Nanobody design against a DUF3293 domain-containing protein

The target was a DUF3293 domain-containing protein from an Acidimicrobiaceae bacterium.

Target sequence: MREITEELWEEYLTARLDVLLPQGDRVELRDCGTEYFGARSAVVLTAWNPMGEEVDLEENERKNAELAMDLAALSVDFLPCIGSSADTSYREAGFIAFDLDEELAIGLLRKYRQLGYYFALGRTIECRLSDSDEKREVKEISTR

Starting nanobody, numbered sequentially: EVQLVESGGGLVQAGGSLRLSCVASGITVSRSVLAWYRQPPGNERDWVATILLDTKYYADSVKGRFTVSRDNAKNTLYLQMNSLEPEDTATYYCWDFWKDIWGQGTLVTVSS

Here is the predicted structure of the unmutated complex.
């Protein structure tokens, strides 16, 4: 599990990133970009399934609650976010954190043993690995 | 298996109060993002309130009248509704954001 396969990259690059707004609506991050939230940049991260290995729901919920407390302690704005595969067979609960310093984001990913995260700047979204300089741009899903 | 079960609905006079409950199983309410929605008769489902850790969000139409809360020991989400008005008549649903799971709903009828 130390090397990301092309198949896993494809799953990451085609994922939906649904953000829950405070007023109850949902938006997909690729459709709106970071300016929608009044932010320059955003990081999408999770504490679910460390190292890409499935764990039980209770552990995932506990770890995500810890991540939310860490984000609150850093005084960054954040909202709930669901990352899911295109066919919805795989879903991870997480958060979108706005204007979070990248070094802090990487520190959180290492604490929760996560392989990567999403970085958004405007409408440009990249999937980045936590332990290397590898990154790939997330492309829009063709709707035509 | 994740399940959400609402209760506490009923008939109440305008100005009255009700407390709705949403008992969860298969998830832990203190670690979840949970919300209340309502669907008035013949209308679309509307957002009411969301709770994320200690942060609570409310629709403008219910601010100051409704309070969302949790009881961790009972694994239950609550909606305290005060100063009820006839336009609050609806079926109320609890919803879990992470699993995208809805309860069956509980009917609240507010009479004038």
């Amino acid at each position: 599990m130390r090397e990301i396969t092309e198949e896993l990259w494809e799953e990451y690059l085609t994922a939906r990133l649904d953000v829950l707004l405070p007023q109850g609506d949902r938006v997909e991050l690729r459709d709106c970009g970071t300016e929608y939230f009044g932010a320059r940049s955003a990081v999408v991260l999770t504490a679910w399934n460390p190292m890409g290995e499935e764990v039980d729901l209770e552990e995932n919920e506990r770890k995500n609650a810890e991540l939310a407390m860490d984000l609150a302690a850093l005084s960054v704005d954040f909202l709930p976010c669901i990352g899911s595969s295109a066919d919805t067979s795989y879903r991870e609960a997480g958060f979108i954190a706005f204007d979070l310093d990248e070094e802090l984001a990487i520190g959180l990913l290492r604490k929760y043993r996560q392989l990567g995260y999403y970085f958004a700047l405007g409408r440009t979204i990249e999937c980045r690995l936590s332990d290397s300089d590898e990154k790939r741009e997330v492309k829009e899903i063709s709707t035509r | 298996e994740v399940q959400l079960v609402e209760s506490g609905g009923g008939l109440v006079q305008a100005g009255g109060s009700l407390r709705l409950s949403c008992v969860a199983s298969g998830i832990t309410v203190s670690r979840s993002v949970l919300a209340w929605y309502r669907q008035p008769p013949g209308n679309e489902r509307d957002w009411v309130a969301t709770i994320l850790l200690d942060t609570k969000y409310y629709a403008d139409s219910v601010k100051g009248r409704f309070t969302v809360s949790r009881d961790n020991a009972k694994n239950t989400l609550y909606l305290q509704m005060n100063s009820l008005e006839p336009e609050d008549t609806a079926t109320y649903y609890c919803w879990d954001f992470w699993k995208d799971i809805w309860g069956q709903g509980t009917l609240v009828t507010v009479s004038s």

All structures and binding outcomes here were computed, not measured.

1. The first candidate carried I27A and S32D in CDR1 and L53S in CDR2. Binder I27 had grazed target L57 and E61, S32 had grazed E61, and L53 had rested on target A68. The predicted result was a worse binder, so the starting design remained the reference. No reliable pose emerged. An acid near target E61 or the loss of leucine packing may have hurt.

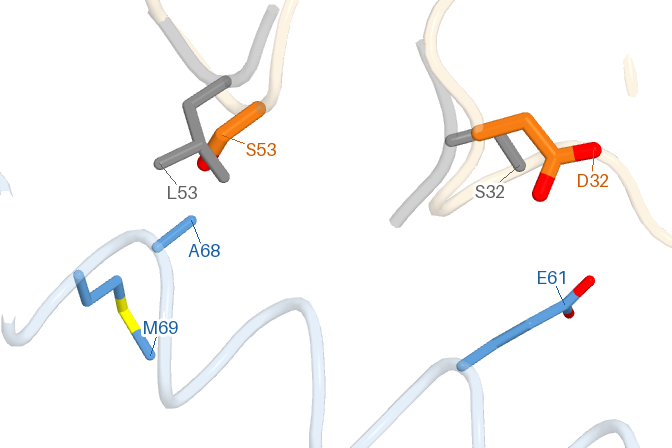
L53S and S32D near target E61, A68 and M69, with old side chains gray, new ones orange and target residues blue. Throughout, dashed lines are the polar contacts of just the one model drawn; only those that persist from model to model count as bonds in the text.

2. W98Y replaced a CDR3 tryptophan that lay against target P80, I82, A93, G94 and F95. With it in place, the target was predicted to be engaged about as well as by the reference, which was kept. Y98 still met P80 and A93 and hydrogen-bonded to the G94 backbone, while binder K99 reached target L57. The hydrogen bond may have offset the smaller ring.

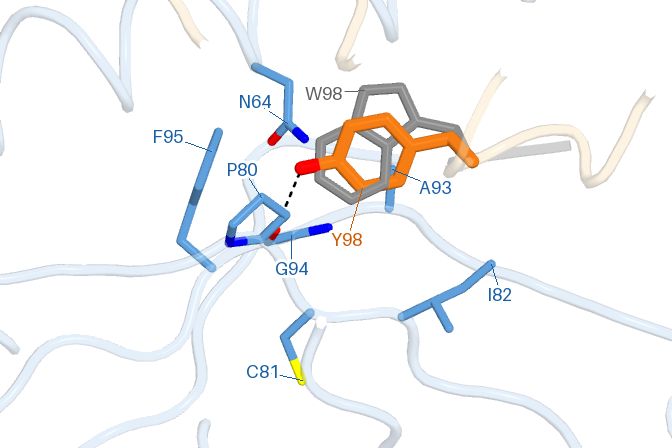
W98Y among target P80, I82, A93, G94 and F95.

3. L52F changed a CDR2 leucine that touched target P80. Modelled binding was stronger than for the reference, and this candidate took its place. F52 contacted target F78 and F95 as well as P80. Its shape may have suited this hydrophobic strand surface better than leucine's, though the added contacts were not necessarily the cause.

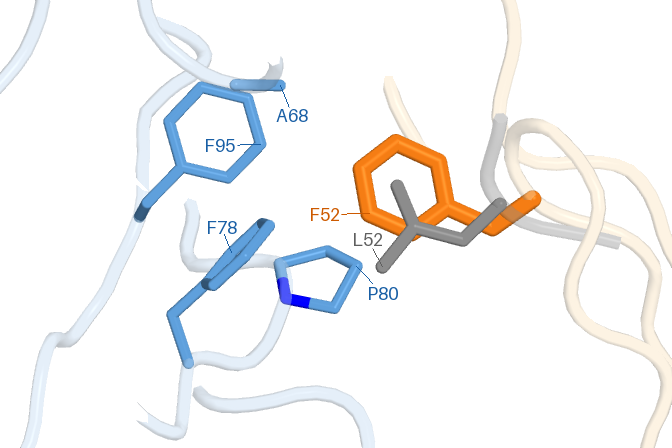
L52F beside target F78, P80 and F95.

4. T28R, S32D and Y57K came together. Binder T28 and S32 had only brushed target E61, while Y57 in CDR2 had covered P22 in a target loop. Once these were in the sequence, predicted affinity was lower, and they were dropped. The complex could not be modelled with confidence. Lysine may have been a poor substitute for a ring against proline, but its effect was not isolated.

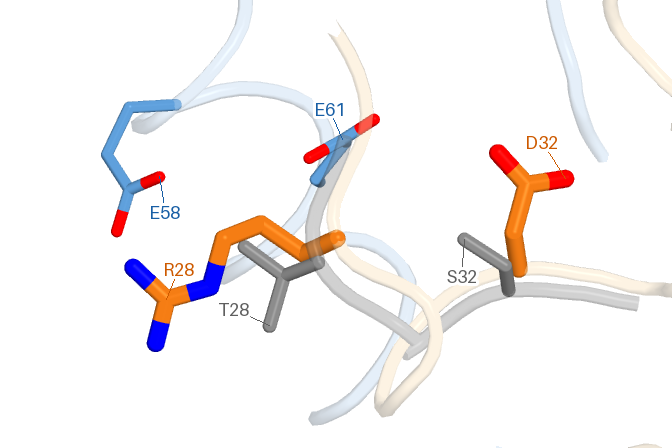
T28R and S32D near target E58 and E61.

5. I27W, F52Y and F97W enlarged a residue in each CDR. Binder I27 had skimmed target L57 and E61, F52 had met target F78, P80 and F95, and F97 had nestled among target L20, R26, P80, C81 and I82. The computed verdict for binding was severe impairment, and the reference stood. No dependable pose was found, so crowding around position 97 was only one possible explanation.

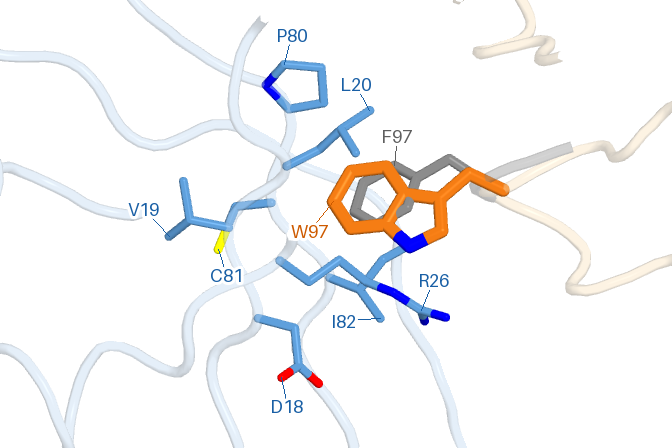
F97W among target L20, R26, P80, C81 and I82.

6. T50R replaced a CDR2 threonine in marginal contact with target P22. The candidate was predicted to be a poorer binder than the reference and was set aside. R50 lay along target L20 and P22 and hydrogen-bonded to the L21 backbone. However, binder W47 lost target P22, and binder F52 gained target A68 but lost F78 and P80. The arginine seemed to win its contacts by disturbing better ones.

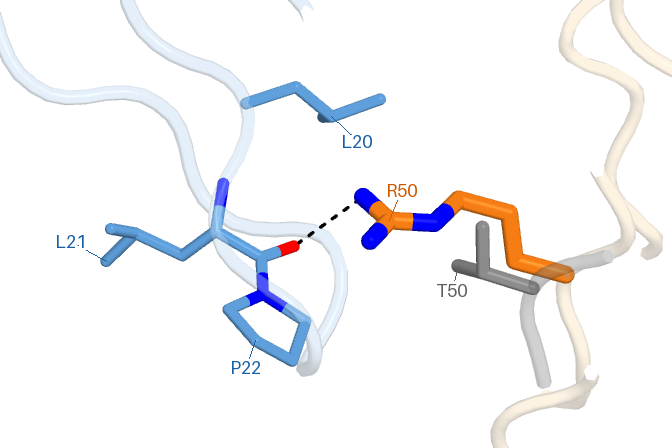
T50R beside target L20, L21 and P22.

7. F52I, Y57I and F97Y altered three binder rings. F52 had touched target F78, P80 and F95, Y57 target P22, and F97 target L20, R26 and P80 through I82. The prediction was a far worse binder, and nothing was carried forward. Without a trustworthy pose, the cost of losing a ring could not be separated from that of burying a hydroxyl at position 97.

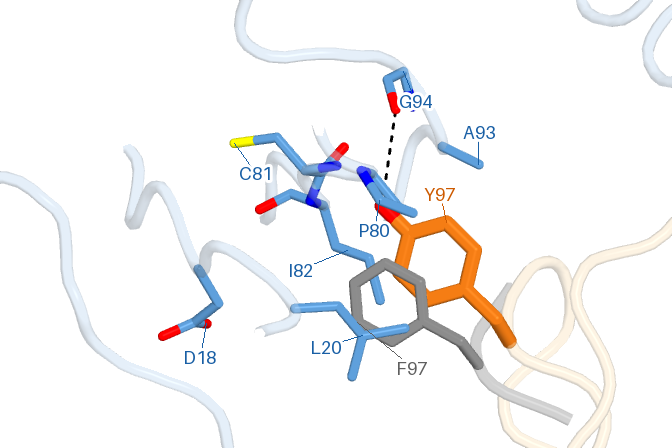
F97Y near target D18, L20, P80, C81 and I82.

8. L53R and Y57A changed CDR2, where L53 had lightly touched target A68 and Y57 had leaned on target P22. With both in place, the target was expected to be engaged far worse than by the reference, which was retained. The binder's placement was uncertain. Alanine probably left P22 uncovered, and arginine may have suited the nonpolar surface at A68 poorly.

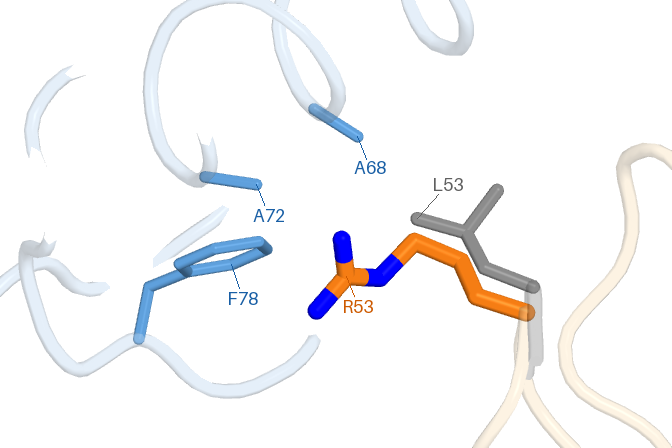
L53R near target A68, A72 and F78.

9. F52I alone removed the binder ring that contacted target F78, P80 and F95. Predicted binding was about the same as for the reference, so F52 stayed. I52 touched only P80, and binder W98 gained target G94. Leucine had also touched only P80, so the contacts at this position did not explain why isoleucine matched phenylalanine. The result suggested that the loss in candidate 7 involved Y57I, F97Y or both.

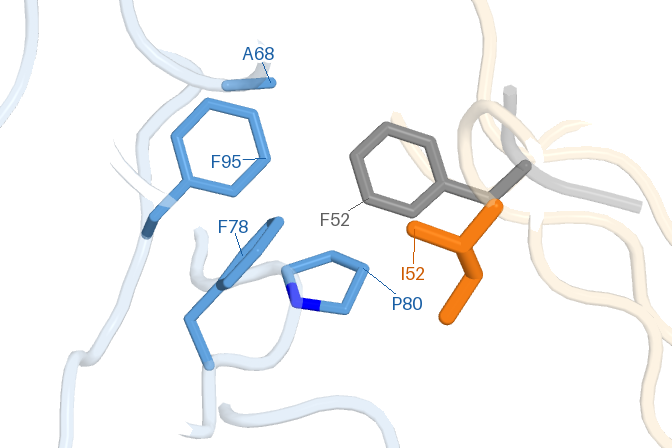
F52I beside target F78, P80 and F95.

10. S32Y, F52D and Y57F were combined. Binder S32 had sat at the edge of target E61, F52 against target F78, P80 and F95, and Y57 against target P22. Once they were introduced, computed affinity was much lower, and the reference was unchanged. No credible pose resulted. A carboxylate on the hydrophobic patch was the likeliest cause, although bulk at position 32 could have contributed.

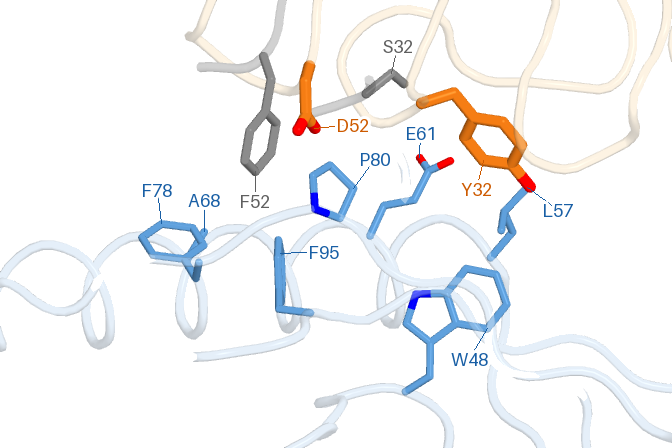
F52D and S32Y with target L57, E61, F78, P80 and F95.

11. D100R reversed the charge of a CDR3 aspartate that formed a salt bridge with target R26. The predicted verdict was a large impairment of binding, and D100 was kept. Although no pose could be trusted, this lone replacement probably turned an attraction to R26 into repulsion.

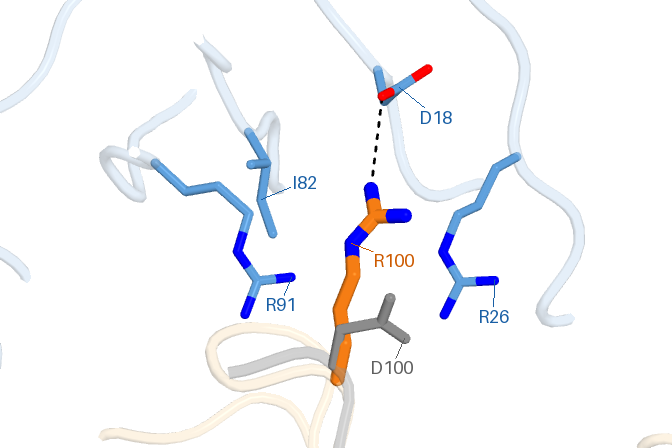
D100R near target D18, R26, I82 and R91.

12. This candidate carried S32A, Y58E and W98Y. Binder S32 had brushed target E61, Y58 in CDR2 had made no lasting contact, and W98 had lain on target P80, A93 and F95. It was predicted to be a far better binder and became the reference. Y98 met target P80, I82 and A93 and hydrogen-bonded to the G94 backbone, while binder A32 and E58 had no steady partners. Salt bridges appeared from binder R31 to target E58 and from binder K99 to target E61, and binder F52 lost target F95. Since W98Y alone had been neutral earlier, the other replacements may have helped indirectly by settling the loops, but none could be credited individually.

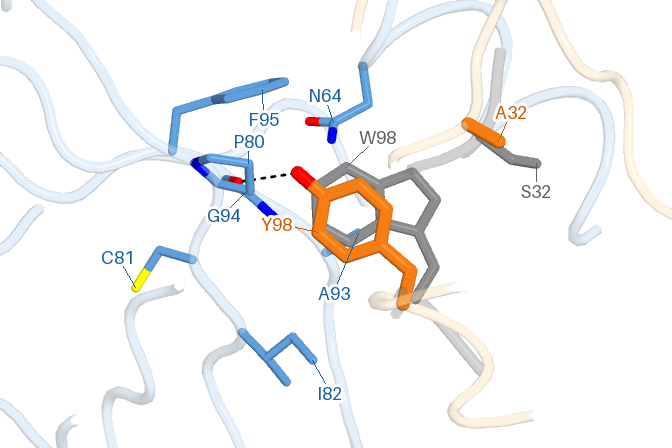
W98Y and S32A with target P80, I82, A93, G94 and F95.

13. Y57R and D100G were paired. In the new reference, binder Y57 had rested on target P22 and L79, and D100 had only just reached target R91. The modelled result was a much worse binder, and both were discarded. No reliable pose was obtained. Trading a ring for a charge beside nonpolar residues may have hurt, as may loosening CDR3 with glycine.

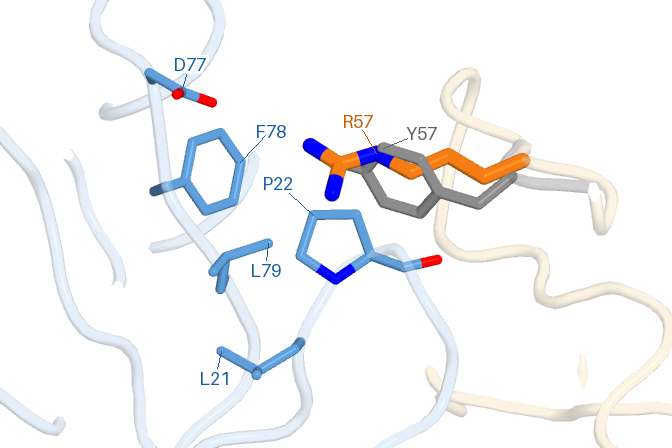
Y57R, laid onto the earlier design's pose, near target P22, D77 and L79.

14. R31Y and F52L came next. Binder R31 in CDR1 had formed a salt bridge with target E58 and lain along helix residues E61, R62 and A65, while F52 had touched target F78 and P80. With both in place, predicted engagement was far worse than for the reference, which was kept. Y31 preserved the helix packing but lost the salt bridge, and L52 retained only P80. Both probably contributed, since tyrosine lacked the charge and leucine had already trailed phenylalanine.

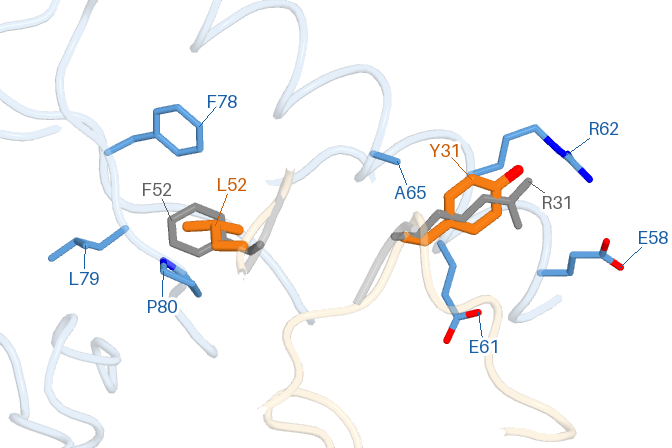
R31Y and F52L with target E58, E61, R62, A65, F78 and P80.

15. L53F and Y57F placed phenylalanines in CDR2, where L53 had contacted target A68 and Y57 target P22 and L79. Predicted binding was stronger than for the reference, and both were adopted. F53 spanned target A65, A68 and F95, F57 kept the tyrosine's partners, and binder F52 gained target L79. The larger residue at 53 plausibly filled space between helix and strand, though neither replacement was tested alone.

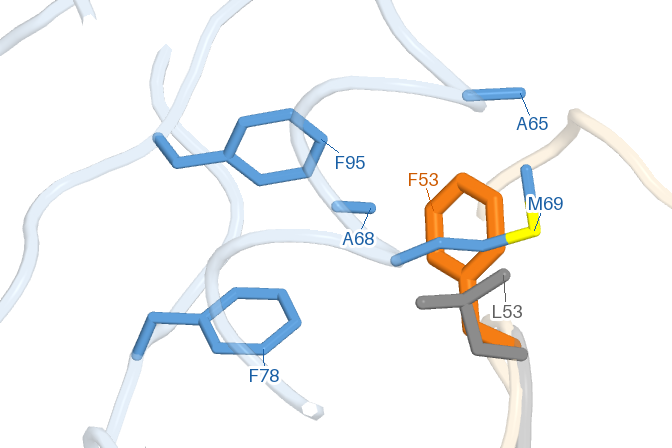
L53F among target A65, A68, M69, F78 and F95.

Candidate 15 was the best design overall, with a confidently modelled interface and far better predicted binding than the start. It carried S32A, L52F, L53F, Y57F, Y58E and W98Y.

Final sequence: EVQLVESGGGLVQAGGSLRLSCVASGITVSRAVLAWYRQPPGNERDWVATIFFDTKFEADSVKGRFTVSRDNAKNTLYLQMNSLEPEDTATYYCWDFYKDIWGQGTLVTVSS

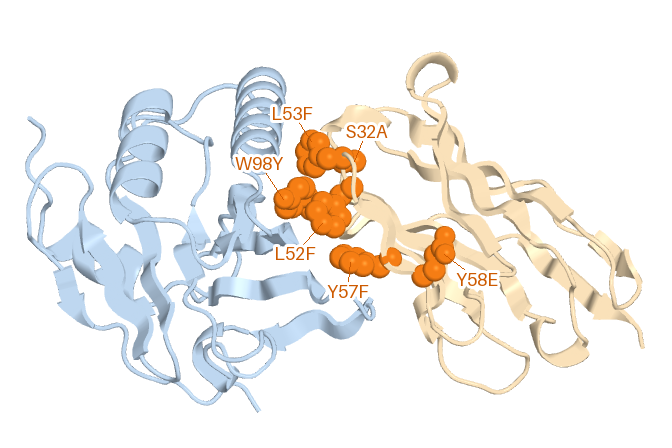
The final complex, with the target pale blue, the binder pale orange and side chains that differ from the start as orange spheres.

The predictions favored a hydrophobic, largely aromatic binder face over the strands around target P80. Binder V33, F52, F97 and Y98 converged on that proline, with F53 reaching the target helix and F57 covering target P22 and L79. Isoleucine was tolerated at binder position 52, and tryptophan and tyrosine were comparable at 98. Binder Y37 and W47 held the target's P22 to G24 segment, and binder W95 met target L20 and R26, though these three were never varied. At the edge, the predictions favored positive side chains at binder 31 and 99, facing target E58 and E61.

The clearest things to avoid were arginine at binder 50 or 100 and leucine in place of F52. Charged residues at 52, 53 or 57, loss of the ring at 57, aspartate or tyrosine at 32, and replacement of R31 or F97 were also disfavored, but were seen only in combination with other replacements.